# Shaping a nanobody against a HicB-like antitoxin

The surface this nanobody covers combines β-strands rich in aromatic and histidine side chains, the loops beside them and one face of a helix. It belongs to a bacterial protein containing a HicB-like antitoxin domain.

Target sequence: MTKSYTYRTIIEPDGKFFHGYVPALSGCHTFGKTIAETKRHLKDAIEVYIESLIQEKKIIPSDASFESFETVSFPYPHKVYA

Starting nanobody: QVQLQESGGGLVQSGGSLRLSCAASRNILSLDFVGWYRQAPGNQRELVASITKLGMIMYVDSVKGRFTISRDIAENTVYLQMNSLNPEDTAVYYCKGISQENRLANYYWGKGTQVTVSS

Modelled complex:
């Protein structure tokens, strides 16, 4: 049986790089040159983090967070520059 | 809440070495992430190296093999050993700390230390 763990991740611009971290896993941080690279590095960092918790027989935090994005639109009556 | 202070910058010739220190005002393990950043004139601050609370270390490609990040938990200090310096390493070096609890992150920056590498 395989048990899966799902975590929300945050990726932020950080100069020419991106910084990624996992809110539910304190200390789980990485960075990458692109968002895609940072996502891959985050997956690796999460795996190492969870392996460490299992080896130390510690509780593995769960992530029950929900996230949504909302788009709102407004008329654009401002002047337009050539 | 956390104050970070860098030291160890200065003027050095190309090929030389410097060791930077980032001293934390509180237990260094209260920071989930500590990173060294640098900013050359006219550029954005950019990551150089980082160490996480659990000891995971990362370097950007341009410094791999030349720079070493480490920490001394008893002294509440993170170090950056910089070897084989070249003029492109000239910048103000900043220490950044991140603490996170219950999904909230707080960011702390030091005031920076100047590193100048002459040819």
């Amino acid at each position: 049986m395989t048990k899966s763990y799902t975590y929300r991740t945050i990726i932020e611009p950080d100069g020419k790089f991106f910084h990624g971290y996992v809110p539910a896993l304190s200390g789980c941080h990485t960075f990458g040159k692109t968002i895609a690279e940072t996502k891959r590095h985050l997956k690796d960092a999460i795996e190492v983090y969870i392996e460490s918790l299992i080896q130390e027989k510690k509780i593995i935090p769960s992530d029950a967070s929900f996230e949504s994005f909302e788009t709102v639109s407004f008329p654009y009556p401002h002047k337009v520059y050539a | 809440q956390v104050q970070l202070q860098e030291s160890g910058g200065g003027l050095v010739q190309s090929g030389g070495s410097l060791r930077l220190s980032c001293a934390a005002s509180r237990n260094i393990l209260s920071l989930d992430f500590v990173g060294w950043y640098r900013q050359a004139p006219g550029n954005q601050r950019e990551l150089v190296a980082s160490i996480t609370k659990l000891g995971m270390i990362m370097y950007v490609d341009s410094v791999k093999g030349r720079f070493t990040i480490s920490r001394d938990i008893a002294e509440n200090t993170v170090y950056l050993q910089m070897n084989s310096l070249n003029p492109e390493d000239t910048a103000v070096y900043y220490c950044k700390g991140i603490s996170q609890e219950n999904r909230l992150a707080n960011y702390y920056w030091g005031k920076g230390t100047q590193v100048t590498v002459s040819s």

All structures and binding changes here are computed predictions, not measurements. Each step makes substitutions in the current lead, the best nanobody so far. Residues are numbered sequentially along each chain, not by an antibody scheme.

## Step 1: M58→R

M58 lies in the binder's CDR2, with unknown contacts because the starting design cannot be placed reliably on the target. For predicted binding, M58→R is inconsequential. The placement stays uncertain, leaving no contacts to interpret, and methionine remains.

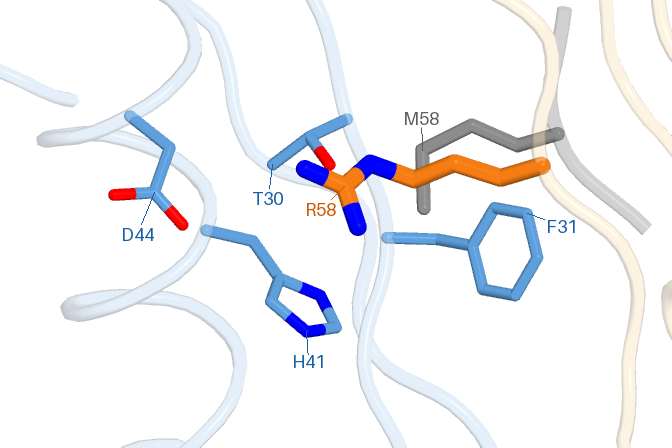
M58→R with target T30, F31, H41 and D44; the old side chain is gray, the new one orange and target residues blue. These views use one predicted model apiece and draw its polar contacts as dashes; the text follows the consensus of the predictions, so the two can differ.

## Step 2: L29→S/R103→G/A105→P

L29 in CDR1 and R103 and A105 in CDR3 likewise have no known partners. Introducing L29→S/R103→G/A105→P raises the predicted affinity, making this the current lead.

P105 rests against target Y21, G103 grazes target Y21 and P23, and S29 makes no lasting contact. Glycine and proline may reshape CDR3 to fit, but this step cannot divide the credit.

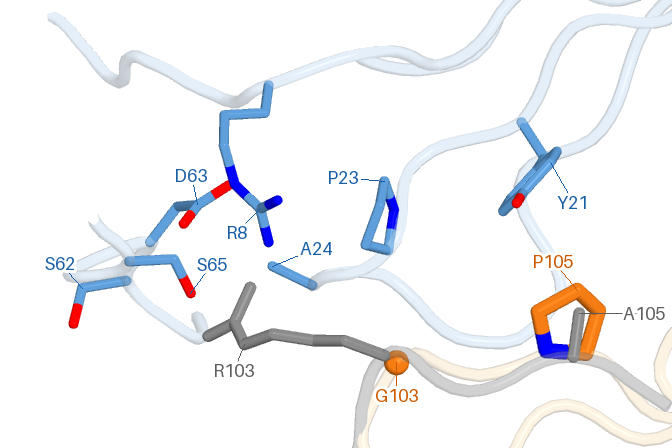
R103→G/A105→P with target residues including Y21, P23 and A24.

## Step 3: T52→S

T52 in CDR2 brushes target G27 and H29. T52→S is binding-neutral in the model and is not kept. Serine skims only G27, suggesting that threonine's methyl group contributes little. Elsewhere, binder K96 gains a salt bridge to target D14, while binder M58 leaves target F31.

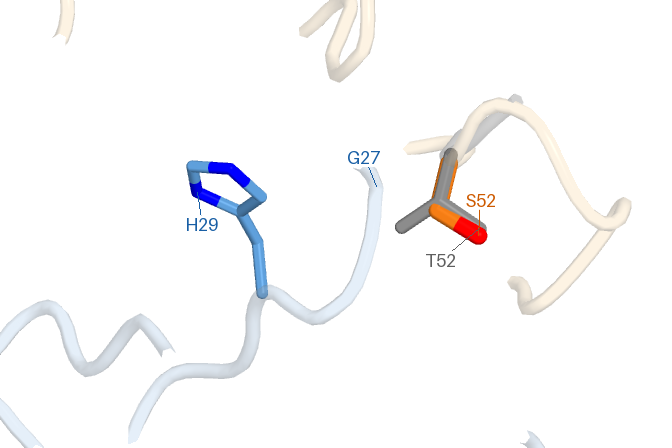
T52→S beside target G27 and H29.

## Step 4: F33→N

F33 in CDR1 lies against target H29. Next to the current lead, the F33→N variant is predicted to bind far better, and it takes over.

Asparagine still meets H29. Binder S50 now reaches target F31, while binder D32 loses a hydrogen bond to the target's G27 backbone. A smaller, polar side chain may suit the histidine and let this strand sit closer.

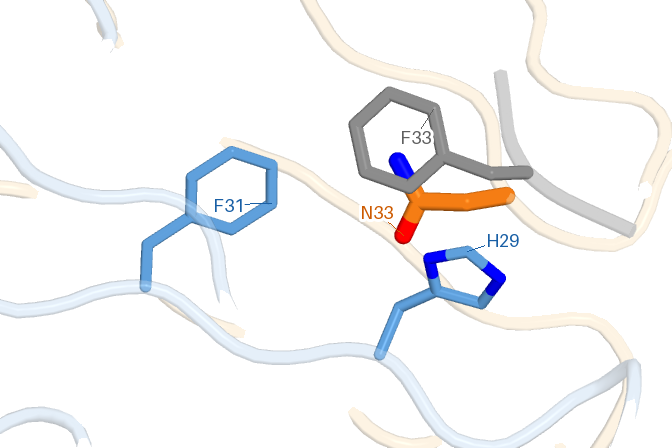
F33→N beside target H29 and F31.

## Step 5: T52→S/M58→Y

In CDR2, T52 now leans on target H29, and M58 on target T30 and F31. In computed binding, T52→S/M58→Y is an improvement, and both substitutions carry forward.

S52 lightly contacts target G27 and H29. Y58 covers target F31, G32 and H41 and hydrogen-bonds to E37. Binder L47 also gains contact with target F17, and binder M56 with target D44. Since T52→S was neutral earlier, the tyrosine spanning strand and helix is the likelier cause.

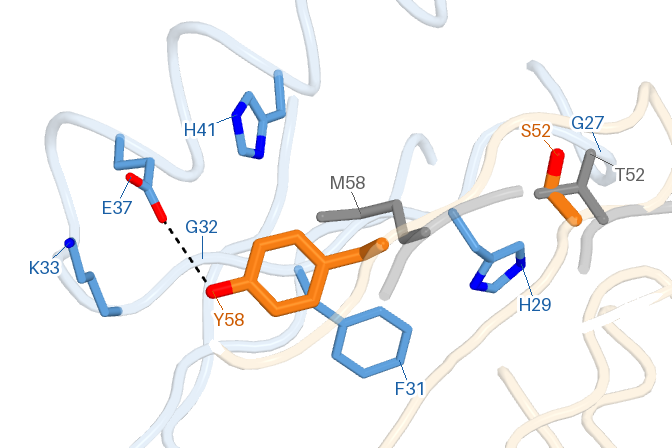
T52→S/M58→Y with target residues including H29, F31, E37 and H41.

## Step 6: M56→T/Y107→S

M56 in CDR2 lies along the target helix at D44, A45 and V48, and Y107 in CDR3 hydrogen-bonds to target E12. For the M56→T/Y107→S variant, predicted affinity holds steady, so the current lead stays.

T56 only grazes target H29, T30 and A45, S107 has no stable partner, and Y58 loses its bond to target E37. The lost contacts seem dispensable, unless the two substitutions offset each other.

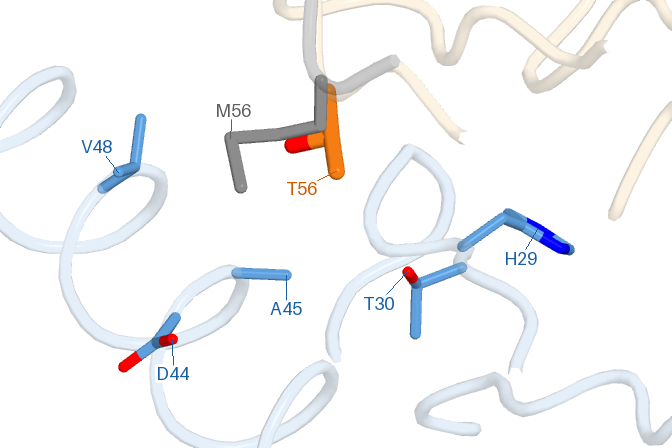
M56→T with target H29, T30, D44, A45 and V48.

## Step 7: N33→F/M56→Q/Y58→M

Binder N33 contacts target H29, M56 lines the helix, and Y58 spans strand and helix. For modelled binding, N33→F/M56→Q/Y58→M is very harmful, and it is discarded.

F33 keeps the H29 contact, Q56 just reaches target A45, and M58 meets target T30, F31 and H41. Binder L47 and S50 lose target F17 and F31, respectively. Reversing two earlier substitutions probably matters, though their shares are unknown.

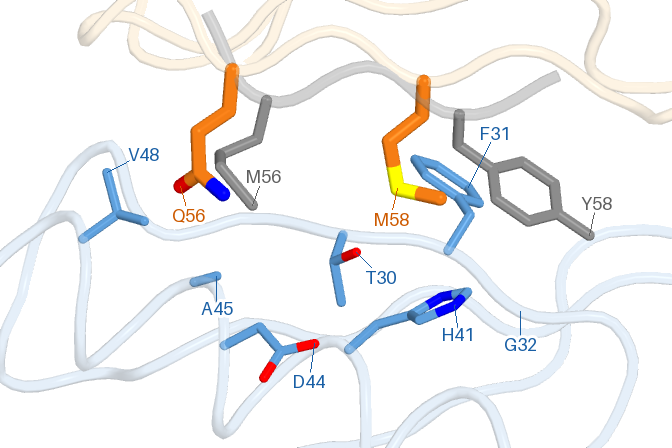
M56→Q/Y58→M with target residues including F31, H41, D44 and A45.

## Step 8: Q100→F

Q100 in CDR3 hydrogen-bonds to target H29 and the backbone of V22 and P23, and rests on S26. Introducing Q100→F sharply lowers the predicted affinity, so glutamine stays.

The ring settles against target Y21 and H29 but cannot replace the amide's hydrogen bonds, the likely source of the loss. New bonds from binder D32 and S52 do not compensate.

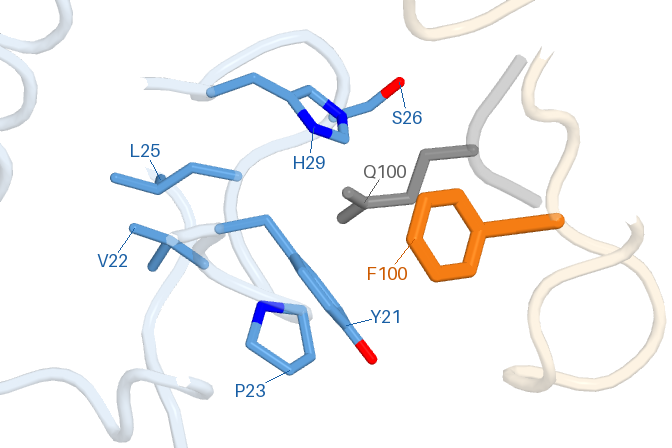
Q100→F with target residues including Y21, V22, P23 and H29.

## Step 9: N33→L/S52→G

Binder N33 sits against target H29, and binder S52 brushes target G27 and H29. N33→L/S52→G is a predicted loss for binding and is dropped.

Leucine contacts target H29 and F31, glycine has no consistent partner, and contacts with target F17, D44 and E37 disappear. Lost polarity at 33 or a looser CDR2 could be responsible.

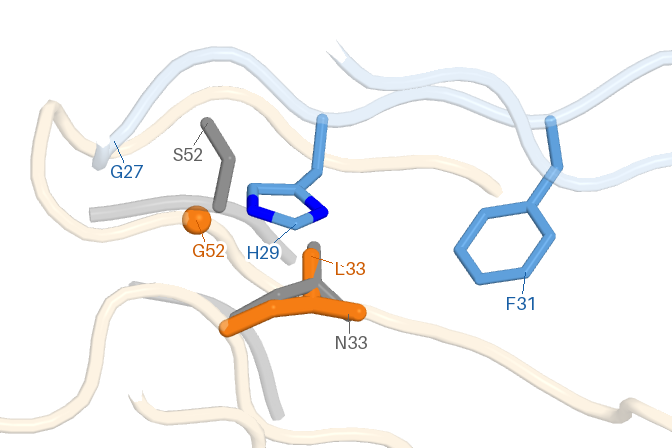
N33→L/S52→G beside target G27, H29 and F31.

## Step 10: P105→A

P105 in CDR3 rests on target Y21. Next to the current lead, the P105→A variant is expected to bind far worse, and proline is retained.

Alanine still touches Y21, and the contacts lost with target D44 and E37 also vanished harmlessly in step 6, so they do not explain the drop. Proline's rigid backbone may hold CDR3 in a useful shape.

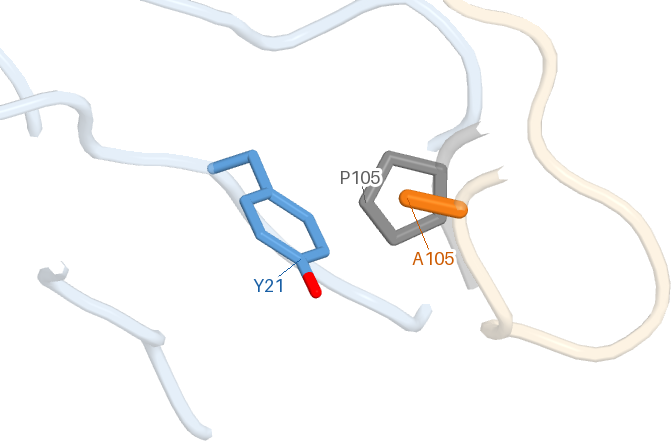
P105→A beside target Y21.

## Step 11: S52→H/Y107→R

Binder S52 skims target G27 and H29, while Y107 bonds to target E12. In predicted binding, S52→H/Y107→R is a large step backward and is rejected. The binder can no longer be placed with confidence. Histidine may crowd the interface, but neither substitution can be singled out.

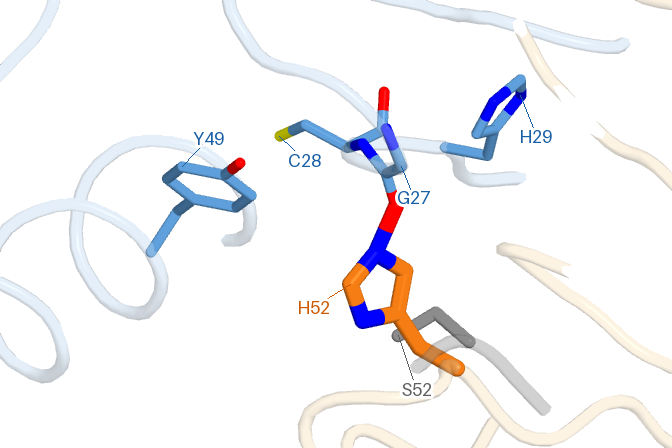
S52→H with target G27, C28, H29 and Y49.

## Step 12: Y107→H

Here Y107, the CDR3 partner of target E12, changes alone. For the Y107→H variant, computed affinity is essentially unchanged, and tyrosine stays. Histidine makes only glancing contact with target E12 and H19, again suggesting that the hydrogen bond is worth little.

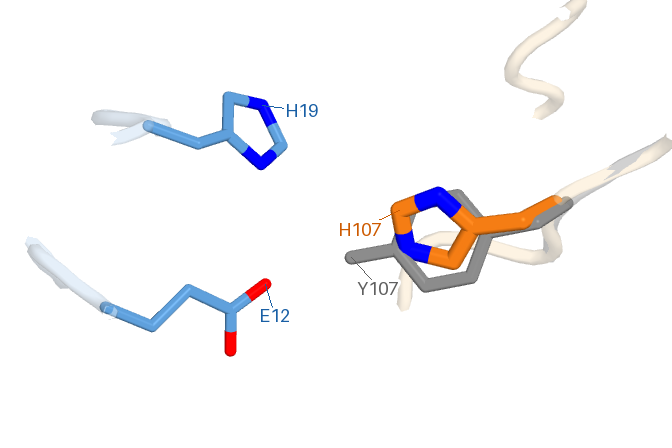
Y107→H beside target E12 and H19.

## Step 13: Y58→N

Y58 in CDR2 covers target F31, G32 and H41 and bonds to E37. For predicted binding, Y58→N is harmful, and it is not adopted.

Asparagine hydrogen-bonds to target T30 and retains F31 but falls short of the helix, and binder L47 loses target F17. Because the E37 bond looked dispensable in step 6, the ring's broad packing probably matters more.

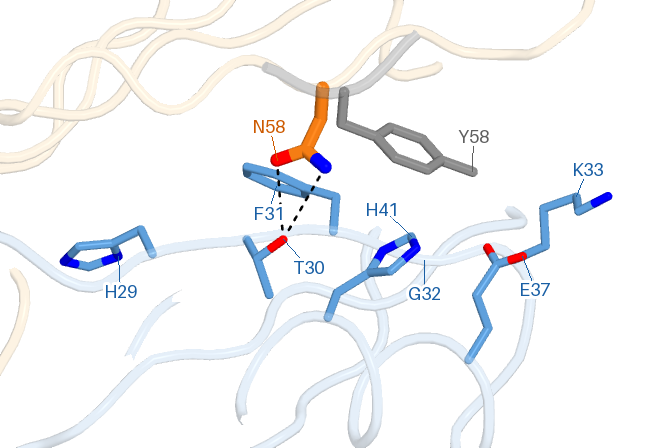
Y58→N with target residues including T30, F31, E37 and H41.

## Step 14: N33→Y

N33 in CDR1 lies against target H29. Introducing N33→Y greatly lowers the modelled affinity, so asparagine remains.

Tyrosine touches target H29 and F31, but binder L47, S50 and M56 each lose a contact. As with phenylalanine, binder D32 bonds to the target's G27 backbone while S50 misses F31, suggesting that a large ring shifts how the binder sits.

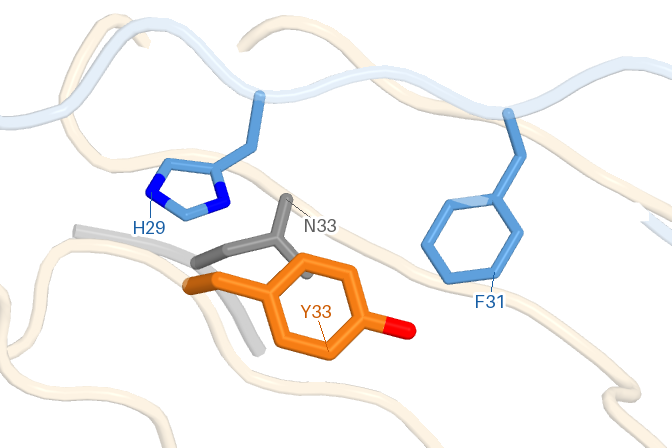
N33→Y beside target H29 and F31.

## Step 15: K53→E/I98→F

K53 in CDR2 grazes target G27, and I98 in CDR3 presses on target H29. K53→E/I98→F is a large loss for predicted binding and is set aside.

E53 bonds to target S26 and contacts G27, while F98 meets target H19, Y21 and H29. Binder M56 loses target D44, and Y58 loses target G32. The added bulk, the charge reversal or both may outweigh the new contacts.

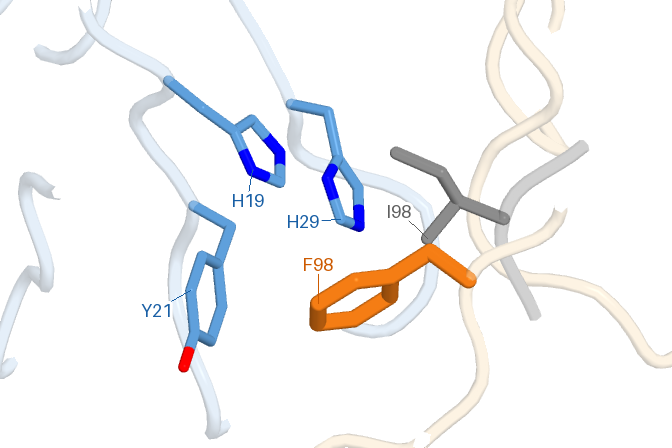
I98→F beside target H19, Y21 and H29.

## Step 16: D32→G

D32 in CDR1 hydrogen-bonds to target S26 and nestles against S26 and G27. The D32→G variant is predicted to bind far worse than the current lead, which stays.

Glycine only brushes target G27 and H29, and binder Q100 also loses target S26. Aspartate probably anchors this target loop, and glycine may additionally loosen CDR1.

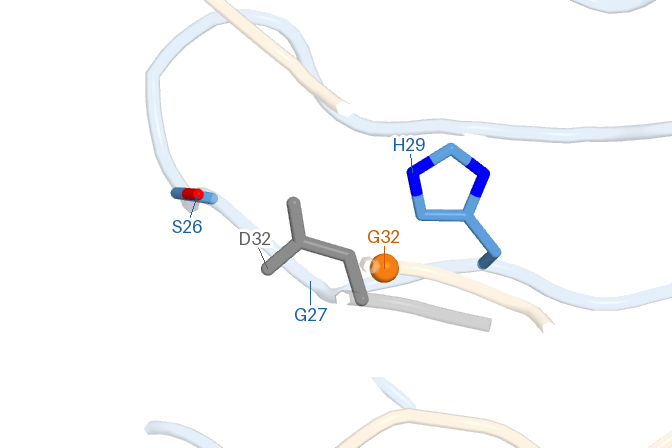
D32→G beside target S26, G27 and H29.

## Step 17: L54→M

L54 in CDR2 rests on V48 and Y49 of the target helix. In computed binding, L54→M is neither a gain nor a loss, so leucine stays. Methionine keeps only Y49, implying that the V48 contact adds little.

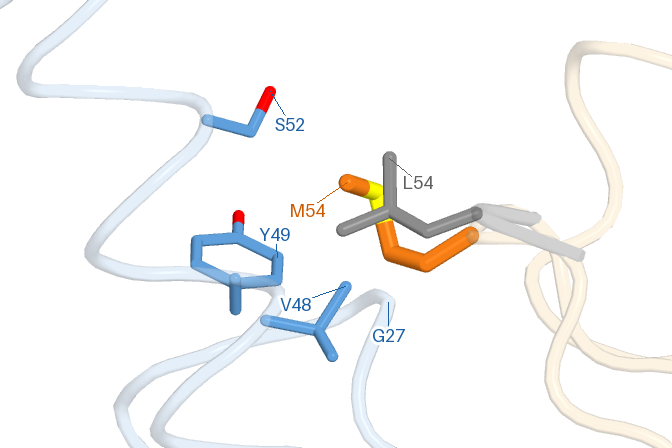
L54→M with target G27, V48, Y49 and S52.

## Step 18: L54→K

The same leucine, against target V48 and Y49, now becomes a charged residue. For the L54→K variant, predicted affinity holds steady, and the current lead is unchanged.

Lysine contacts target Y49, hydrogen-bonds to target S52 and forms a salt bridge with target E56. These polar interactions may only repay the cost of displacing water.

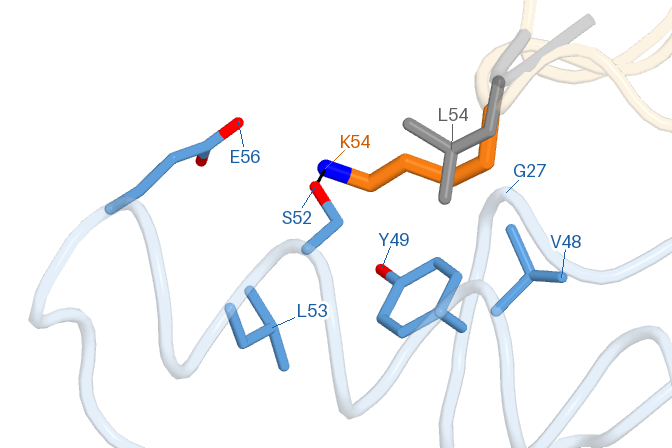
L54→K with target residues including V48, Y49, S52 and E56.

## The design with L29→S/F33→N/T52→S/M58→Y/R103→G/A105→P

The best design comes from step 5 and includes the substitutions of steps 2 and 4. It has a confidently modelled interface and is predicted to bind far better than the start.

Final nanobody: QVQLQESGGGLVQSGGSLRLSCAASRNISSLDNVGWYRQAPGNQRELVASISKLGMIYYVDSVKGRFTISRDIAENTVYLQMNSLNPEDTAVYYCKGISQENGLPNYYWGKGTQVTVSS

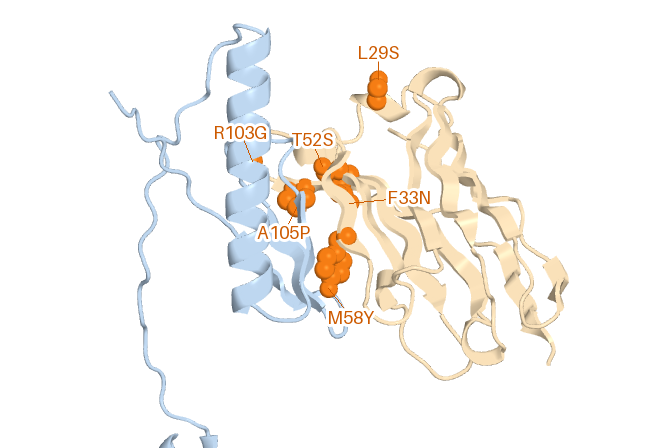
The final complex, with the target pale blue, the binder pale orange and side chains that differ from the start as orange spheres.

## What this target wants

The predictions favor a compact, polar asparagine at binder position 33 against target H29, and a tyrosine at 58 reaching from target F31 to the helix. They also favor hydrogen-bonding side chains, D32 and Q100, along the target's V22–G27 loop, and proline at 105 beside target Y21. Framework residues add untested contacts, including binder L47 and V60 on target F17 and binder D61 paired with target K33.

Binder position 54 tolerates methionine or lysine, and 107 accepts histidine. The predictions argue against aromatic rings at 33 or 100 and against shrinking 32, 58 or 105. Extra bulk at 52 or 98, glutamate at 53 and arginine at 107 are also suspect, though each was tried only in combination.